Student: The target is a DUF2185 domain-containing protein: MRGWSFKDPMNTAVIANRKIIFEHAWISYVSHDSDDGAWQFHSNQPEPIAESDAVVVSLKKIVDLDSTVLYLSDLPMGWHAWRDFPDAPWQKAEMR

The starting design is a 74-residue minibinder: SMTAEEALREAMRLFSEYLRSRGGDTEAARRAKPLFERALRELGPSEFMEAIIKALAGEPIPDEDAVIEIPKLQ

Here is the predicted structure of the unmutated complex.
């Protein structure tokens, strides 16, 4: 079992596409926003944060759904990560 | 005088207190509502929802299993 590698506590609020939570959609895109350090998790191409599909959950809930997210614990603020299929290695880049 | 951005920031502070009290601090919710309504009116629905979601991100959630859907204001 992997330990908790995020600097953020388990109960940290993060943003997720509701399909990940309610419809078992896999996580294809993650961002660590430069403005406020917010984490966002999306199931397709990135959606604007104001879309009706956004929910707030704990970071622990995301990791419980998909432990491969732990490999992103060192993703710097202002960076994002993506992959083309479930369990593919994450590709990472600075945003823009 | 208070700007729309300042009103939203105060409303979010009050709403966070309401959430930390697990809904017990109903006075915080009552004070927050007119500030949210002003912010919604001046920012518009899309920017308003984005600001709320971003303000909640990074805050501690008292229940790790909770899913918080942002209530729609009428």
């Amino acid at each position: 079992m992997r330990g908790w590698s995020f600097k953020d506590p388990m109960n940290t609020a993060v943003i997720a596409n509701r399909k990940i939570i309610f419809e078992h959609a896999w996580i294809s895109y993650v961002s660590h926003d430069s403005d406020d350090g917010a984490w966002q998790f999306h199931s397709n191409q990135p959606e604007p944060i104001a879309e009706s599909d956004a929910v707030v959950v704990s970071l622990k809930k995301i990791v419980d759904l998909d432990s491969t997210v732990l490999y992103l614990s060192d993703l710097p603020m202002g960076w994002h990560a993506w992959r083309d299929f479930p369990d593919a290695p994450w590709q990472k880049a600075e945003m823009r | 005088s208070m700007t729309a951005e300042e009103a939203l920031r105060e409303a979010m502070r009050l709403f966070s207190e309401y959430l930390r009290s697990r809904g017990g601090d109903t006075e915080a919710a009552r004070r927050a509502k007119p500030l949210f309504e002003r912010a919604l009116r001046e920012l518009g629905p899309s920017e308003f929802m984005e600001a709320i979601i971003k303000a909640l991100a990074g805050e501690p959630i008292p229940d790790e299993d909770a899913v918080i859907e942002i209530p729609k204001l009428q």

Where do they meet?

Tutor: The binder's third helix lies against Ile15 and Val56 on the target's strands, and its Lys54 forms a salt bridge with target Asp35. The following loop makes backbone hydrogen bonds with target Asn11, Ala13 and Val56, and sets its Val67 among target Ile21, Phe22, Val55, Val57 and Lys61. All structures and outcomes here are computed, with nothing measured at the bench.

Student: What comes of changing binder Ser16 to Val, Ala57 to Ser, Glu64 to Pro and Lys72 to Glu?

Tutor: This variant outperforms the start in silico, and all four substitutions carry forward. In the third helix, residue 57 trades target Ile15 for Asp36 and Ala38, hydrogen bonding to the Asp36 backbone. Pro64 keeps a backbone bond to target Ser58 but leaves target Asn11 and Lys60. The other two make no lasting contact, and no single substitution can take the credit.

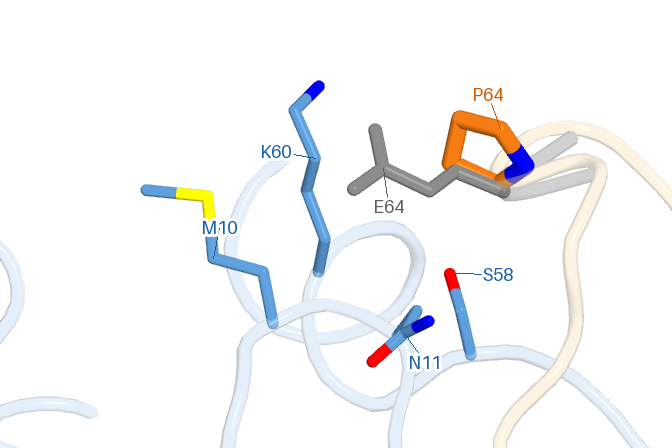
Glu64 to Pro, with the old side chain gray, the new one orange, and target residues including Asn11, Ser58 and Lys60 blue. Only one of the repeated predictions is pictured each time, with dashes for its possible hydrogen bonds; the text follows the consensus of the predictions, so the two can differ.

Student: And Leu73 to Glu, near the binder's end?

Tutor: It underperforms, so leucine stays. Neither side chain holds on to the target, so the effect may be indirect: binder Phe48 loses target Glu51, and binder Ser57 loses target Asp36.

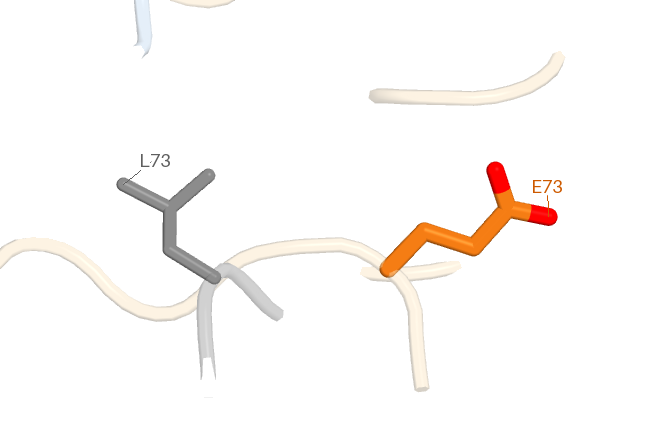
Leu73 to Glu, with the old binder overlaid on the new pose and no target residue near enough to draw.

Student: What about Pro60 to Lys in the binder's loop?

Tutor: That outperforms the best design so far and is kept. Proline only grazes target Asn11, whereas lysine rests against both Pro9 and Asn11, probably helped by its longer, flexible side chain.

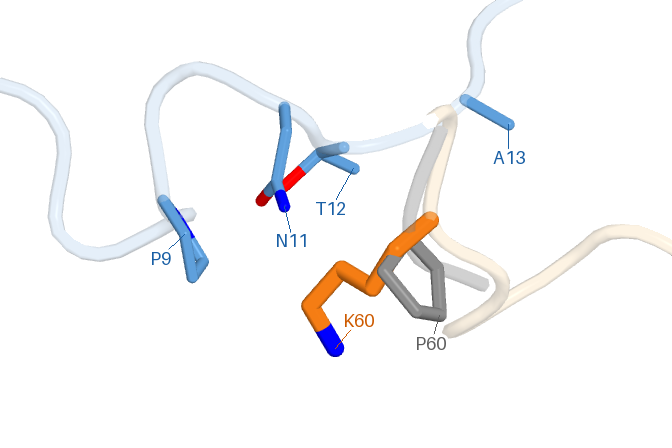
Pro60 to Lys, beside target Pro9 and Asn11.

Student: How do Thr26 to Ser, Glu69 to Asp and Gln74 to Met fare?

Tutor: Together they outperform in silico, and all are adopted. In the loop, Asp69 keeps the salt bridge to target Arg18 and now also leans on Arg18 and Phe22. Met74 reaches target Glu51, while Ser26, in the second helix, has no steady partner. Their separate shares are unclear.

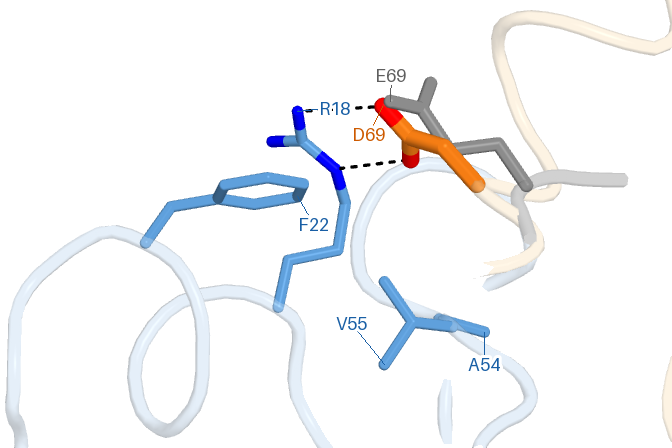
Glu69 to Asp, beside target Arg18 and Phe22.

Student: What does Asp69 to Glu do alone?

Tutor: It underperforms, leaving aspartate in place. The salt bridge with target Arg18 survives, but binder Met49 loses target Ala54, and binder Ile68 and Ile70 lose target Val56. In this pose, the shorter acid may let the loop sit closer.

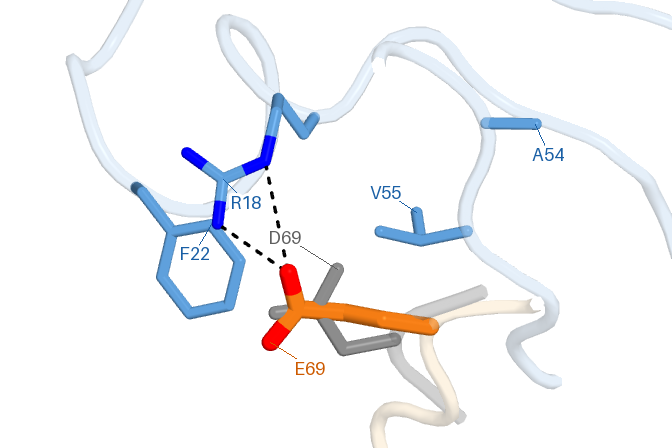
Asp69 to Glu, near target Arg18, Phe22 and Val55.

Student: And Lys54 to Ser in the third helix?

Tutor: The two come out about level, and lysine stays. In this design either residue merely brushes target Asp36, so there seems little to lose or gain.

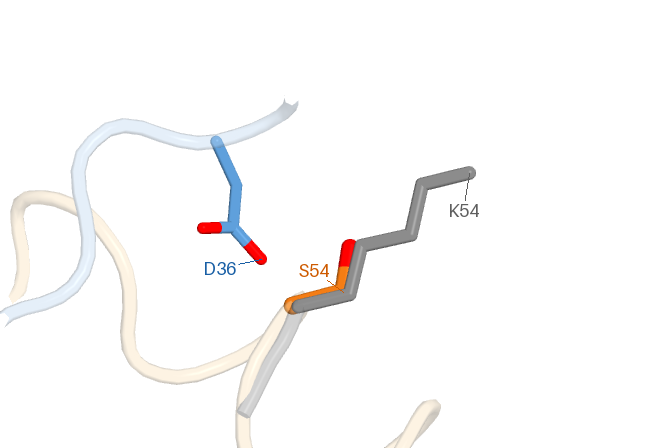
Lys54 to Ser, beside target Asp36.

Student: Suppose Pro34 to Ala, Lys60 to Pro and Asp69 to Glu come together?

Tutor: The variant underperforms and is set aside. Pro60 gives up target Pro9 and hardly reaches Asn11. Glu69 keeps its salt bridge but no longer rests along target Arg18. Residue 34, in the second helix, has no stable contact either way. The result agrees with the single substitutions at 60 and 69.

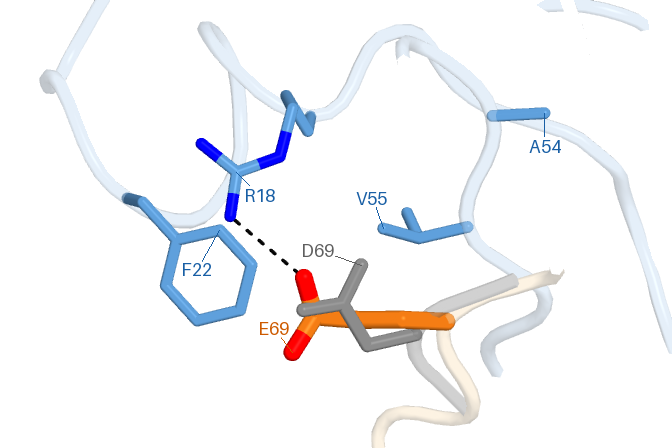
Asp69 to Glu, with target Arg18, Phe22 and Ala54.

Student: What of Lys60 to Ala, Val67 to Ile and Ile70 to Phe, all in the loop?

Tutor: They underperform as a set, and none is kept. Ala60 falls short of target Pro9, Ile67 loses target Val55, and Phe70 loses target Val56 while keeping its backbone bond to Ala54. Extra bulk at 67 and 70 brings neither a new partner.

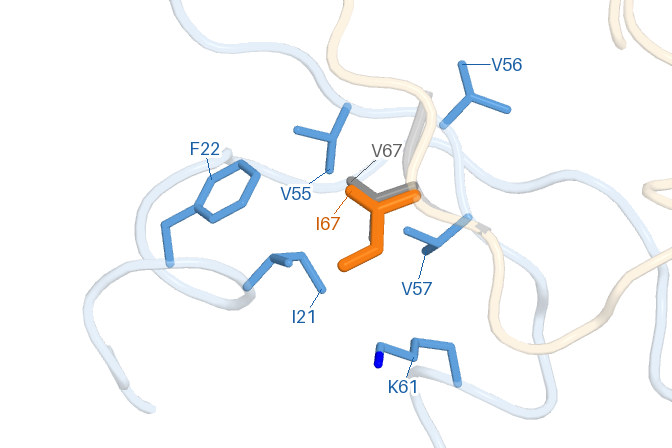
Val67 to Ile, among target Ile21, Phe22, Val55 and Val57.

Student: How about Pro45 to Gln with Asp69 to Trp?

Tutor: This pair outperforms in silico and becomes the best design so far. Tryptophan forfeits the salt bridge but spreads its broad ring over target Arg18, Phe22, Ser52 and Val55, hydrogen bonding to the Ser52 backbone. Gln45, in a loop, meets target Ala50. Either could be responsible.

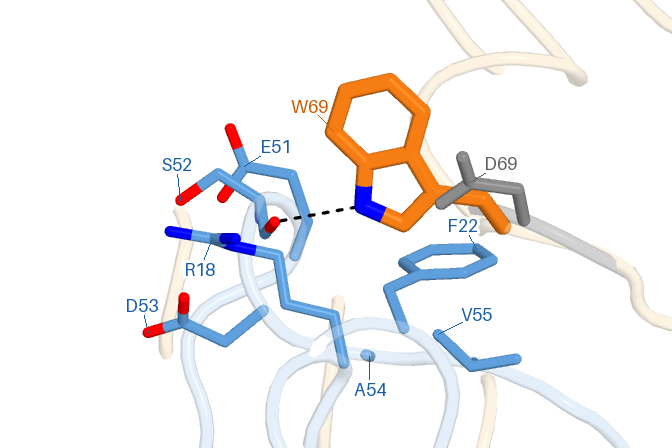
Asp69 to Trp, among target Arg18, Phe22, Ser52 and Val55.

Student: And binder Lys60 to Pro by itself?

Tutor: It underperforms by a wide margin, so lysine remains. Contact with target Pro9 disappears, contact with Asn11 fades, and neighbouring binder Ile61 loses target Val56. Proline likely lacks the reach, and may also constrain the loop.

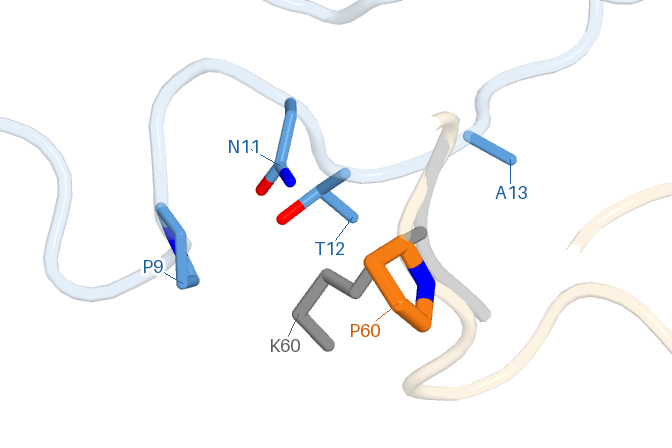
Lys60 to Pro, near target Pro9, Asn11 and Ala13.

Student: What happens with Leu40 to Val, Ser57 to Asp, Lys60 to Gln and Trp69 to Phe?

Tutor: That variant heavily underperforms and is dropped. Val40, in the second helix, loses target Glu51. Asp57 loses the hydrogen bond to target Asp36 and puts one acid beside another. Phe69 retains only target Phe22 and Val55. Gln60 keeps lysine's partners and adds a hydrogen bond to target Asn11, but the individual effects cannot be separated.

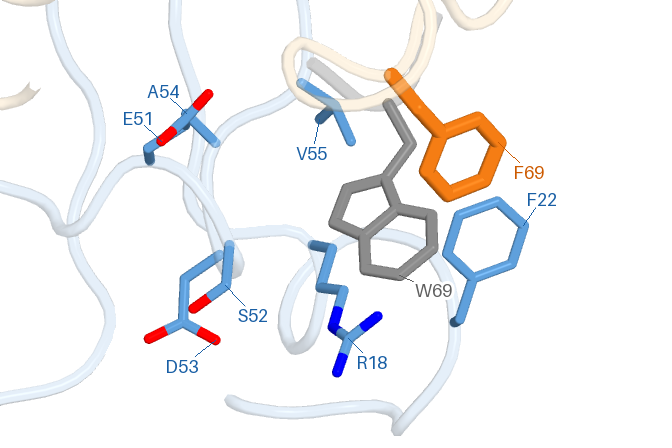
Trp69 to Phe, with target Arg18, Phe22, Ser52 and Val55.

Student: And Leu56 to Met in the third helix?

Tutor: Methionine underperforms, so leucine is retained. Both touch target Val56, and although binder Lys54 slips off target Asp36, the contacts offer no clear explanation.

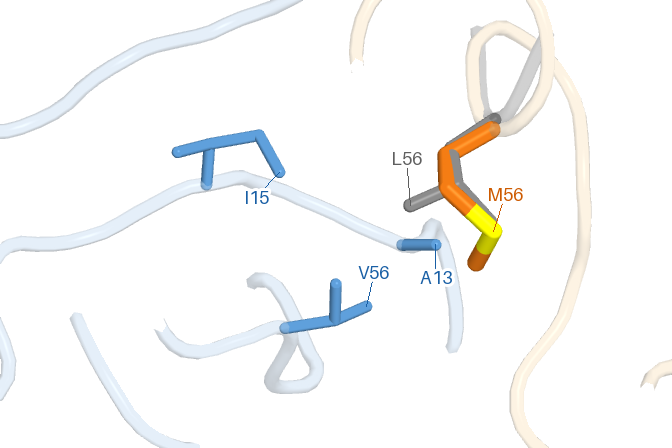
Leu56 to Met, near target Ala13, Ile15 and Val56.

Student: What about Pro34 to Lys, Ile53 to Glu and Val67 to Ile?

Tutor: In silico the trio underperforms badly and is discarded. Glu53, in the third helix, gains a hydrogen bond to target Gln40, but carries a charge against hydrophobic Ile15 and close to acidic Asp33. That is a plausible cost, though not isolated here. Ile67 keeps valine's partners, and Lys34 finds none.

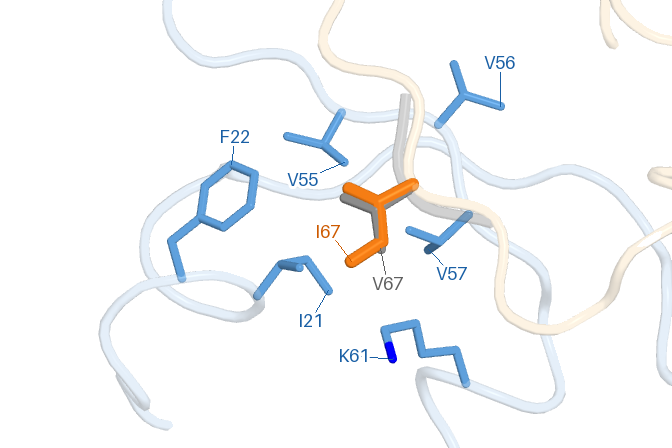
Val67 to Ile, beside target Ile21, Phe22, Val57 and Lys61.

Student: How does Ile70 to Thr do?

Tutor: It greatly underperforms, and isoleucine stays. Threonine hydrogen bonds to the backbone of target Ala54 but no longer nestles against Glu51 and Ala54, and binder Trp69 lets go of target Ser52. A smaller, polar side chain seems to cover this patch poorly.

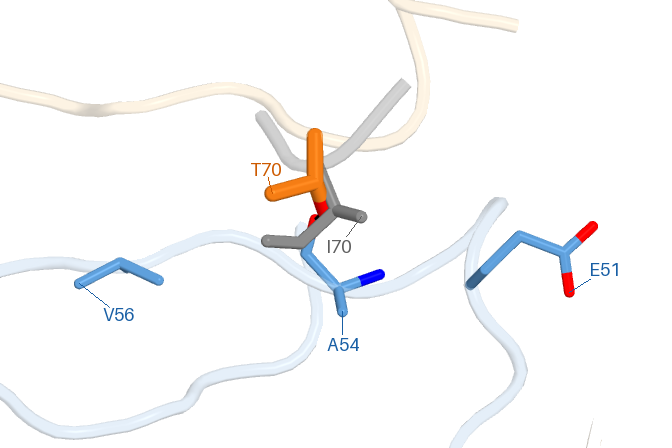
Ile70 to Thr, near target Glu51, Ala54 and Val56.

Student: And Glu59 to Asp in the loop?

Tutor: This one also underperforms by a large margin, so glutamate remains. Both make the same backbone hydrogen bond with target Ala13, and the contacts do not account for the gap.

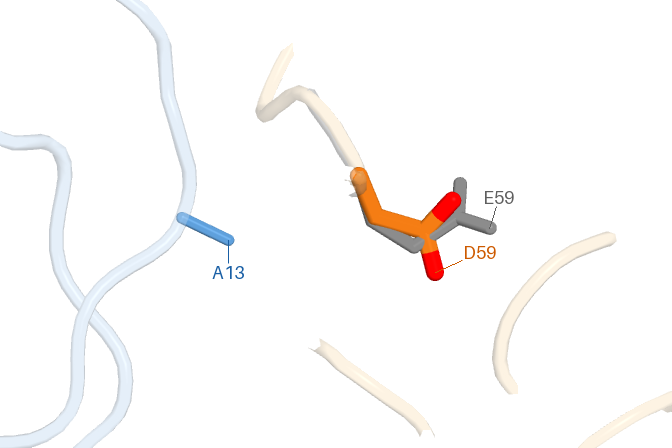
Glu59 to Asp, beside target Ala13.

Student: What does Trp69 to Glu give?

Tutor: It far outperforms the best design so far and replaces it. Glu69 restores the salt bridge to target Arg18 and keeps Phe22, giving up Ser52 and Val55. The pose also shifts. In the binder's first helix, Met12 meets target Glu51 and Phe15 meets target Ile15 and Ala54, while binder Leu40, Gln45 and Met49 lose contacts. Since glutamate underperforms aspartate in an earlier design, the gain probably reflects this new seating more than the salt bridge alone.

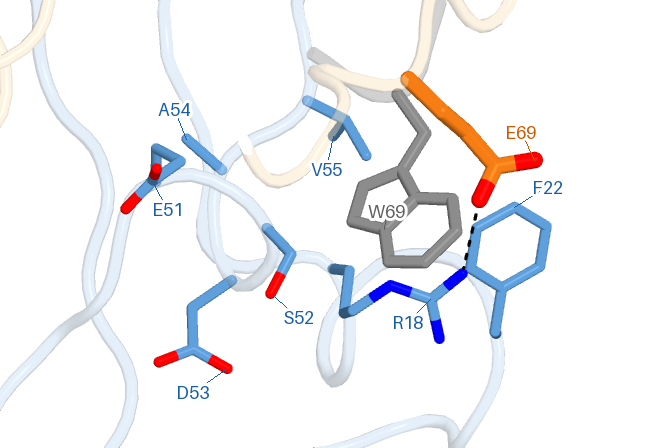
Trp69 to Glu, among target Arg18, Phe22, Ser52 and Val55.

Student: And Arg20 to Gln, Lys60 to Ala and Ile70 to Phe?

Tutor: The combination underperforms severely and is not adopted. In the first helix, Gln20 loses arginine's hydrogen bond and contact with target Ile49. Ala60 loses target Pro9, and Phe70 swaps target Glu51 for Val56. Binder Gly23 and Ser26 also lose hydrogen bonds to the target, so several changes may contribute.

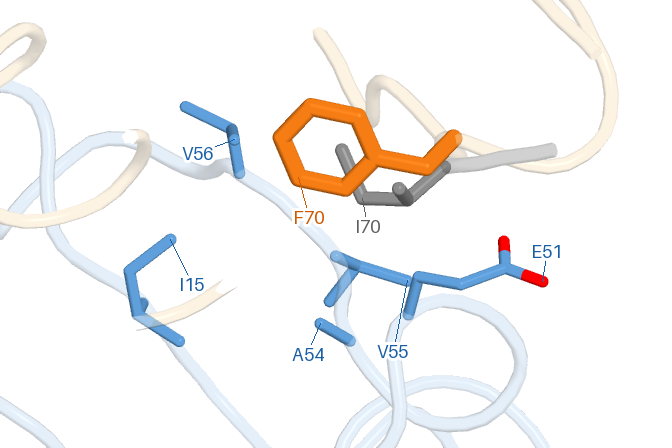
Ile70 to Phe, near target Glu51, Ala54 and Val56.

Student: Which design is best overall?

Tutor: The one produced by Trp69 to Glu, which far outperforms the start in silico and has a confidently predicted interface. It differs from the start by Val16, Ser26, Gln45, Ser57, Lys60, Pro64, Glu72 and Met74. Its sequence is: SMTAEEALREAMRLFVEYLRSRGGDSEAARRAKPLFERALRELGQSEFMEAIIKALSGEKIPDPDAVIEIPELM

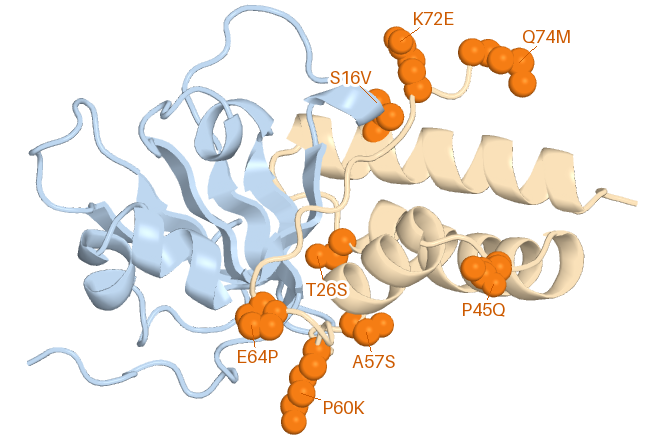
The final complex, with the target pale blue, the binder pale orange, and side chains that differ from the start as orange spheres.

Student: So what does this target want from a binder?

Tutor: The predictions favor a loop whose backbone, at binder positions 59, 61 and 68, pairs with target Ala13, Asn11 and Val56. Along it they favor a long lysine at 60 against target Pro9 and Asn11, valine at 67 by target Ile21 and Phe22, and isoleucine at 70 over target Ala54. Position 69 depends on context, with glutamate facing target Arg18 in the best pose. That pose also brings hydrophobic binder Phe15 and Leu19 onto target Ala54, binder Arg20 to the target's Ile49 backbone, and binder Arg30 to target Asp35.

Single substitutions argue against proline at 60, threonine at 70, aspartate at 59, methionine at 56 and glutamate at 73. More tentatively, since the evidence comes from combined substitutions, the predictions disfavor extra bulk at 67 or 70 and acids near target Asp33 and Asp36.